# Designing a minibinder around a phenylalanine

A phenylalanine offers its flat, oily ring from a helical patch on our target, a bacterial PBP domain-containing protein. Its neighbors are largely polar, and several are positively charged lysines.

Target sequence: MKSIIATLFFIFFYTGSAVASEYIIIANESVQGDAISNNDAAQIFIGKKRAWENGDTIVPVTLTNGTTHENFLKEVVNKSPLQFKTYWKNVVFTGKGQALKNFDSESDLVSFVVNTKGAIGYISSNTQCSGAKILTIR

Starting minibinder, 89 residues long: RKEKIKRYLRFIFRELEDDNDDDLVEKMDSVFDQLEIYEKSEDDDDDDDSDENEKELKKALKSLLSYLDKNGKNKSARKAIKKAIKILQ

Here is the predicted structure of the unmutated complex.
Amino acid sequence: MKSIIATLFFIFFYTGSAVASEYIIIANESVQGDAISNNDAAQIFIGKKRAWENGDTIVPVTLTNGTTHENFLKEVVNKSPLQFKTYWKNVVFTGKGQALKNFDSESDLVSFVVNTKGAIGYISSNTQCSGAKILTIR
Amino acid sequence: RKEKIKRYLRFIFRELEDDNDDDLVEKMDSVFDQLEIYEKSEDDDDDDDSDENEKELKKALKSLLSYLDKNGKNKSARKAIKKAIKILQ
């Protein structure tokens, strides 16, 4: 009786610690609307969608590492960091596109998005994004 | 010589884009890492360090080839890898 209760209690505690950082998608104010489909976001970050509906060039930017980067890639792009890195190496090496600009810091990514027409990126939901708009995934 | 190797590698990587195979992705990334070193060695010097970088690129290509042979996939890519390895001898 006592051992069974203790075992169940420990298992229950283990499952309660799997919280990961949430991300938000941000864009330059020139980007139309306040929502983006998961498919459009995925196509943007693999270089297959290159223009906004109004004709402006899409300028996707990424983080280089971290939990926010990993969660974004997994949930939106359906790639691990290694899969994404190798995908883009292949795209560039085979002449199918140009490498994406990346940032070690979320504040630098935000600053770039604020100042670059057509830019889109992602940050932790805990990071301030003054001057950029948030795009909600629908 | 380097341009011919790079042309084979472009063909190989166009044939091998498969995001569902993590082991393949790891082998491809290893080849990319060694290719970067190989290209930079030409910019520095054409001496003994260049020979070692060729050996490491060849080793990465052999590892990729062995993986593909085991899985029986991508016959045209495997053929091109063998030709690239022969050029690096």

Every structure and binding outcome here is calculated, with nothing measured at the bench.

That ring is the target's F93. The binder surrounds it with L9, R10 and F13 from helix 1 and F32 and L35 from helix 2, while its aspartates pair with the target's K79, K85 and K89. Each step makes several swaps in the binder and is compared with the reference, the best design so far.

## The helices around F93

Step 1 combines R10Y, F13Y, E17P and D33S, and is predicted to bind far worse. Both tyrosines still lie against the target's F93, but position 10 loses its hydrogen bond to that residue's backbone. S33 gives up the salt bridge to target K89, and proline may constrain the binder's loop. Any of these could contribute.

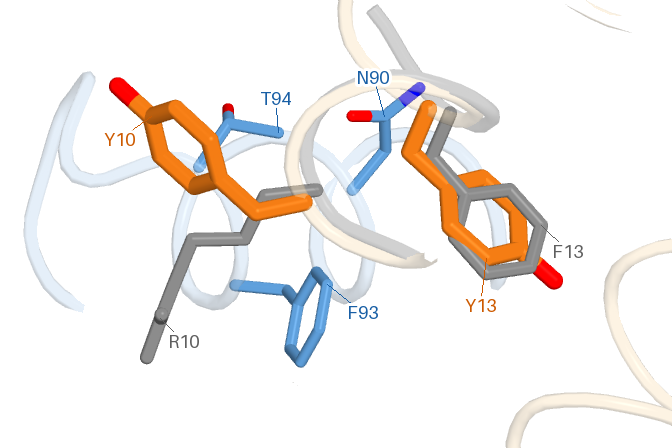
F13Y and R10Y near N90, F93 and T94, with old side chains gray, new ones orange and target residues blue. The close-ups each come from a single predicted structure, whose polar contacts are dashed; the text counts only contacts that most of the models share.

In step 2, L9F, R14Q and F32M bring a large predicted loss. Originally, L9 meets the target's F93, R14 hydrogen-bonds to its T94 backbone, and F32 spans its T86, K89, N90 and F93. The variant has no reliable modelled placement, so its contacts cannot explain the result.

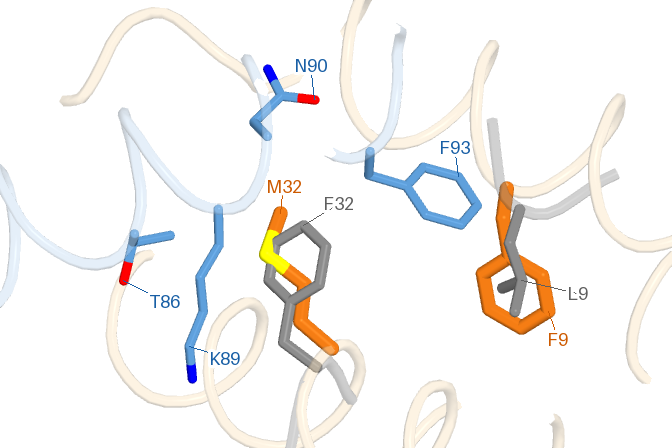
F32M and L9F with the target's T86, K89, N90 and F93.

Step 3 tries L9W, E17T, V25M and D29T, which the calculation disfavors. W9 stays against target F93. On helix 2, M25 loses target Q83, and T29 trades salt bridges with target K85 and K89 for a hydrogen bond to T86. The binder's R10 and F13 also lose their hydrogen bonds, and new contacts elsewhere apparently fail to compensate.

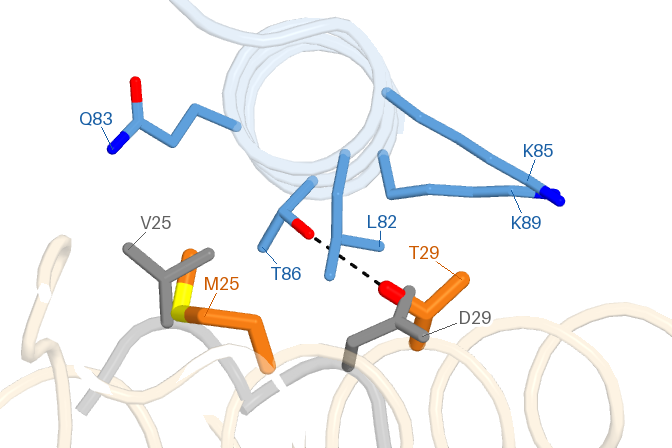
D29T and V25M beside target L82, Q83, K85, T86 and K89.

With D29S and F32L, step 4 is predicted to bind more weakly. Serine drops the salt bridges to the target's K85 and K89, while leucine, smaller than phenylalanine, no longer reaches its T86. This step alone cannot separate the two effects.

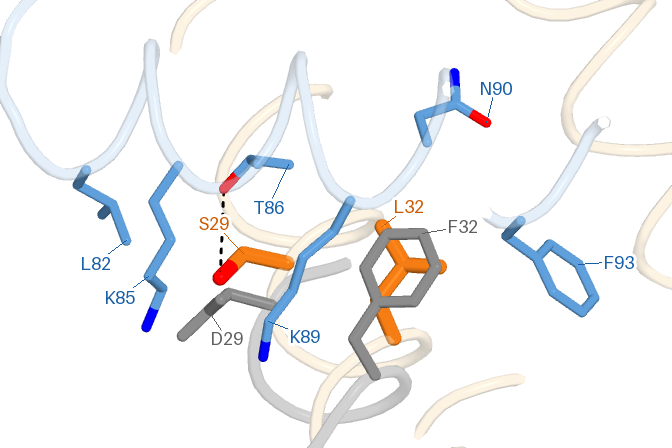
F32L and D29S facing target residues including K85, T86, K89 and F93.

Step 5, carrying L9V, D22S and F32N, is strongly disfavored by the calculation. No dependable bound arrangement emerges. Shrinking L9 and making F32 polar plausibly strips hydrophobic cover from target F93, and D22's hydrogen bond to target Q83 is also at stake.

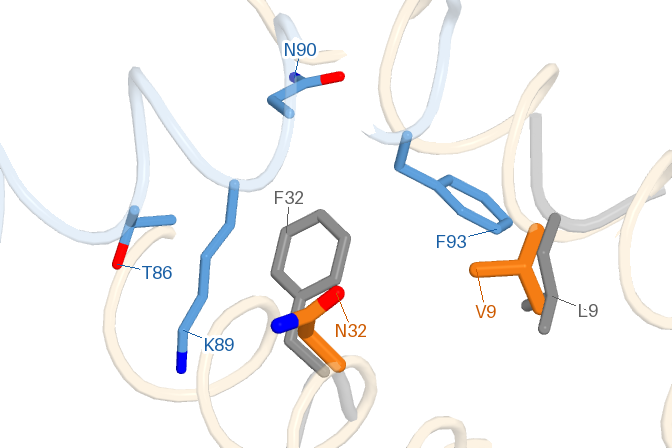
F32N and L9V, overlaid on the earlier design's pose, with target T86, K89, N90 and F93.

L9H and L35V give step 6 a large predicted loss. Both original leucines rest on the target's F93, and the variant's position is again uncertain. A more polar histidine and a shorter valine may enclose the ring poorly.

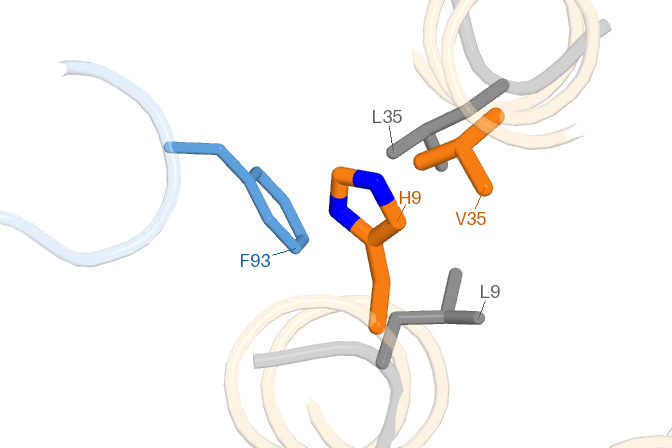
L9H and L35V around target F93, superimposed on the earlier design's pose.

## Helix 2 and the surface near K89

Step 7 makes R14E, D22E, D29S and K58R, and is predicted to bind better. E14 still touches target T94 but lacks arginine's hydrogen bond, E22 only grazes target Q83, and S29 gives up its salt bridges. Position 58, on helix 3, has no stable contact. Meanwhile, the binder's E36 gains a salt bridge to target K89. That pairing may help, as may reversing position 14's charge near a lysine-rich site. All four swaps enter the reference.

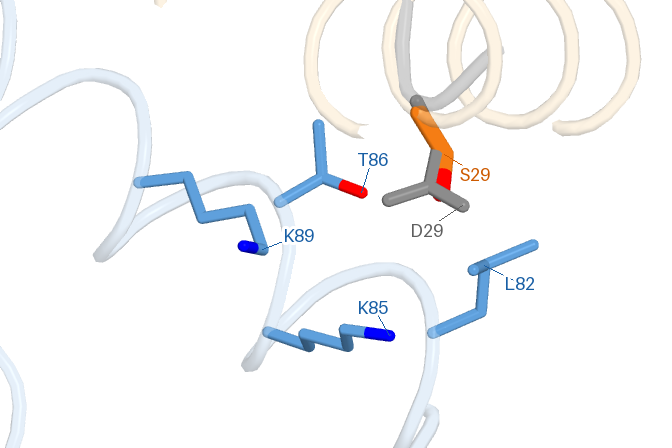
D29S alongside the target's L82, K85, T86 and K89.

Step 8 pairs F32L with S76K and is predicted to bind much more weakly. Leucine again misses target T86, and the binder's E14 loses target T94. Position 76, on helix 4, makes no lasting contact either way. F32L is therefore the likelier cause, as in step 4, whose other swap now belongs to the reference.

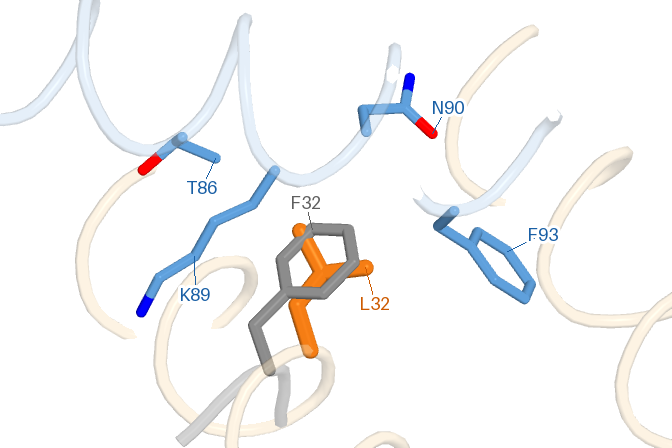
F32L with target T86, K89, N90 and F93.

In step 9, K6E, F32L and L35F produce a steep predicted loss. E6 and F35 both press on the target's F93, but L32 reaches neither its T86 nor its N90. The binder's F13 slips off F93, and E36 loses its salt bridge. A ring at position 35 seems no substitute for one at 32.

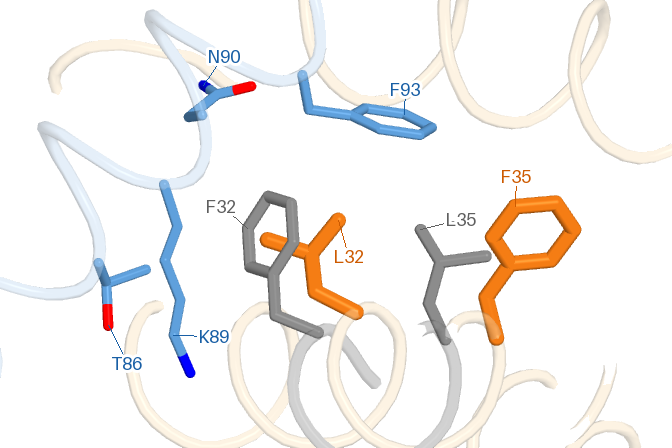
F32L and L35F beside target T86, K89, N90 and F93.

E17D and D33V, in step 10, are predicted to bind worse. E17 in the loop had brushed the target's N90, and D33 its K85 and K89. Neither replacement holds a contact. Removing a negative charge near those lysines may matter, though such faint contacts explain little.

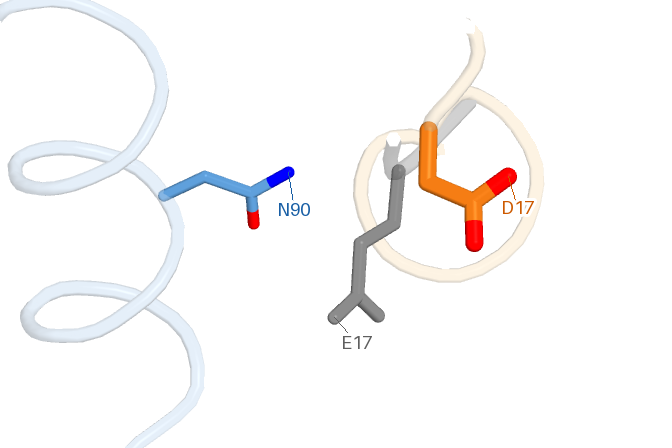
E17D near the target's N90.

Step 11 introduces R10G, F32L, D33E and L35Y, a set heavily disfavored by the calculation. The complex cannot be modelled with confidence. R10, F32 and L35 all touched target F93, and glycine both removes a hydrogen-bonding side chain and tends to loosen helices, so several causes are plausible.

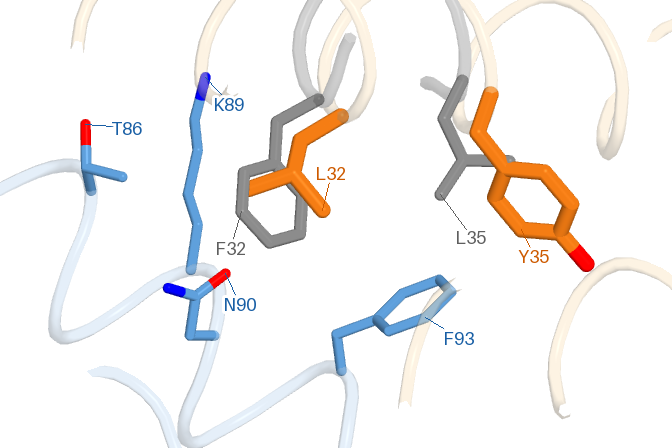
F32L and L35Y with target T86, K89, N90 and F93.

With F13I, D18G, E22K and L35I, step 12 is predicted to bind far worse. There is no trustworthy pose to inspect. F13 and L35 both lay against target F93, and isoleucine, branched close to the backbone, may fit there poorly. The other swaps make the binder less negative near a positive site.

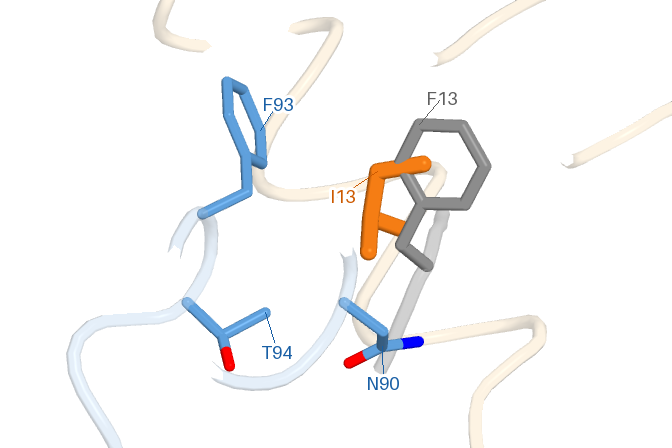
F13I beside target N90, F93 and T94.

## The edge at L82

Step 13 tests V25M and E26Y, for a large predicted loss. V25 had nestled against the target's L82, Q83 and T86. Methionine loses L82 but adds a backbone hydrogen bond to T86, while Y26 takes up contact with L82. These exchanges do not readily account for so large a drop.

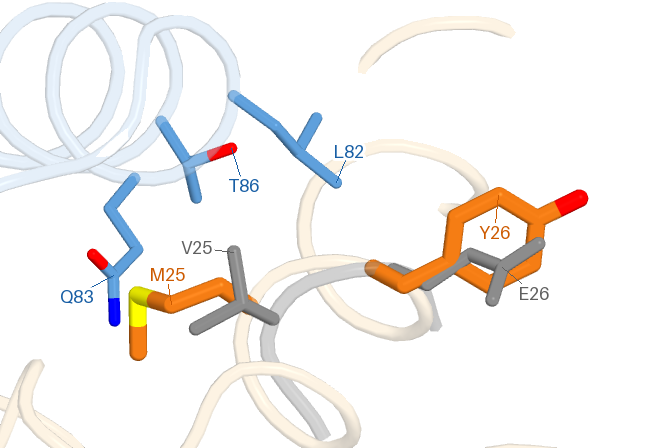
V25M and E26Y facing target L82, Q83 and T86.

I12A, E26K and E39D give step 14 a predicted gain. K26 skims target L82 just as glutamate did, and positions 12 and 39 make no persistent contact before or after. The contacts leave the gain unexplained, and all three swaps carry forward.

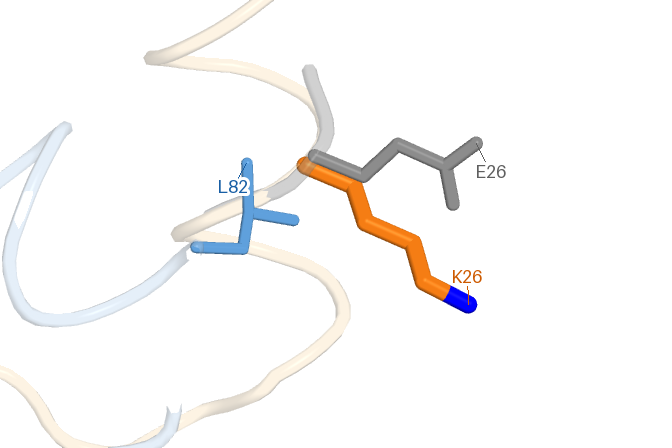
E26K next to the target's L82.

## Helix 1 and the connecting loop

Step 15 combines K6R, F13L, E17D and E36V, and is predicted to bind far more weakly. R6 settles against target F93, and L13 keeps phenylalanine's contacts with target N90 and F93. However, D17 loses its light touch on the target, and V36 cannot form the salt bridge to target K89. That bridge is the clearest casualty, though removing the ring at 13 may also count.

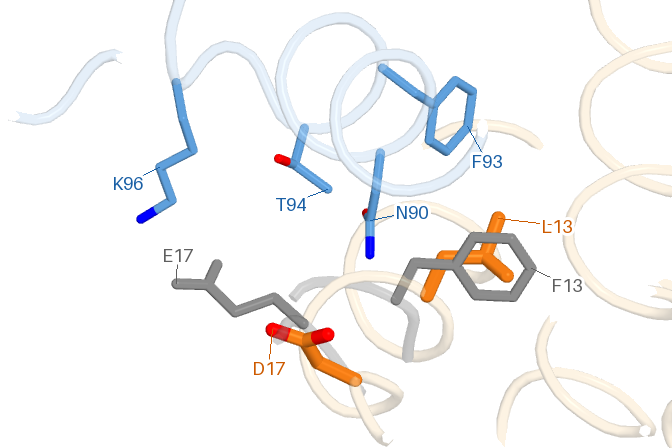
F13L and E17D with target N90, F93, T94 and K96.

In step 16, E17L and I87V are predicted to bind more tightly. E17 had only grazed the target's N90 and K96, whereas leucine lies against its T86 and Y87, whose methyl group and ring suit a nonpolar partner. The binder's E14 gains a backbone hydrogen bond to target K96, and D19 adds packing against target Q83. The binder's own position 87 makes no stable contact, so E17L probably drives the gain. Both swaps join the reference.

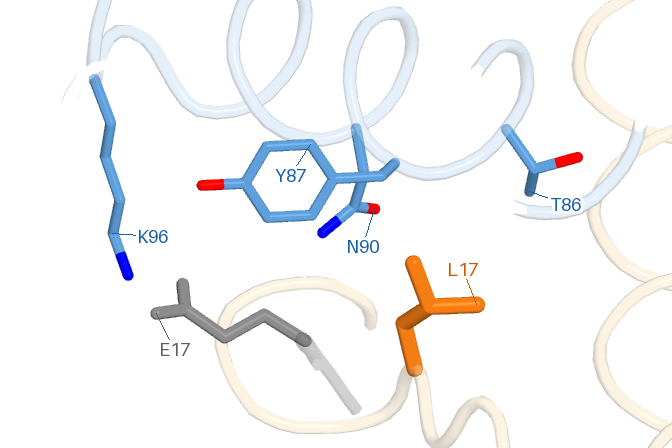
E17L among target T86, Y87, N90 and K96.

Step 17 makes E14Q, E15D and D19Y, and is disfavored by the calculation. Q14 and Y19 keep their backbone hydrogen bonds and meet the target's T94 and Y87, respectively, but the salt bridges to its K96 and K79 disappear. Position 15 stays out of contact. The new packing seems not to repay the lost charge pairs.

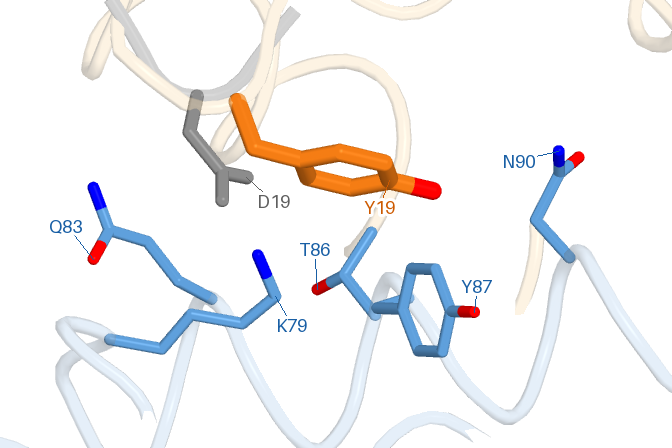
D19Y with target K79, Q83, T86, Y87 and N90.

## What this target wants

The best design is the reference from step 16, which carries the swaps of steps 7, 14 and 16. It is predicted to bind far better than the start, with a confidently modelled interface.

Final sequence: RKEKIKRYLRFAFEELLDDNDEDLVKKMSSVFDQLEIYDKSEDDDDDDDSDENEKELRKALKSLLSYLDKNGKNKSARKAIKKAIKVLQ

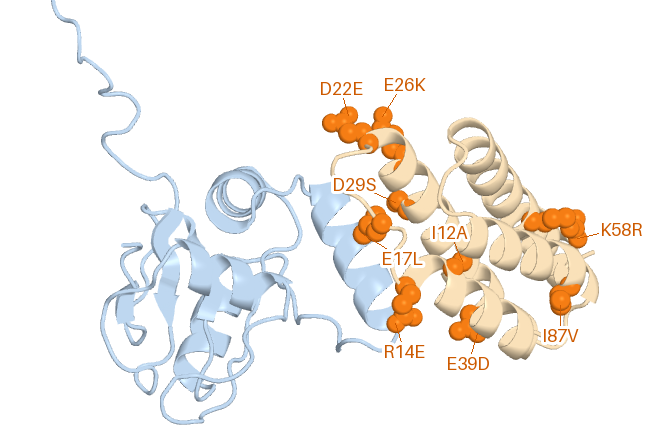
The final complex, with the target pale blue, the binder pale orange and side chains that differ from the start as orange spheres.

The predictions favor a hydrophobic enclosure for the target's F93, built from binder L9, F13, F32 and L35, with K6 alongside and R10 bonding to the target backbone. The case for an aromatic ring is strongest at position 32, where phenylalanine also reaches target T86. Nearby, the favored side chains are a compact valine at binder position 25 and a leucine at 17, against target T86 and Y87.

Around that core, the calculations favor acids at binder positions 14, 19 and 36, paired with the target's K96, K79 and K89, while the acid at 29 appears dispensable. They disfavor combinations that shrink F32, reshape the enclosure around F93 or remove those three acids. Because swaps always came in groups, each single-position preference remains an inference.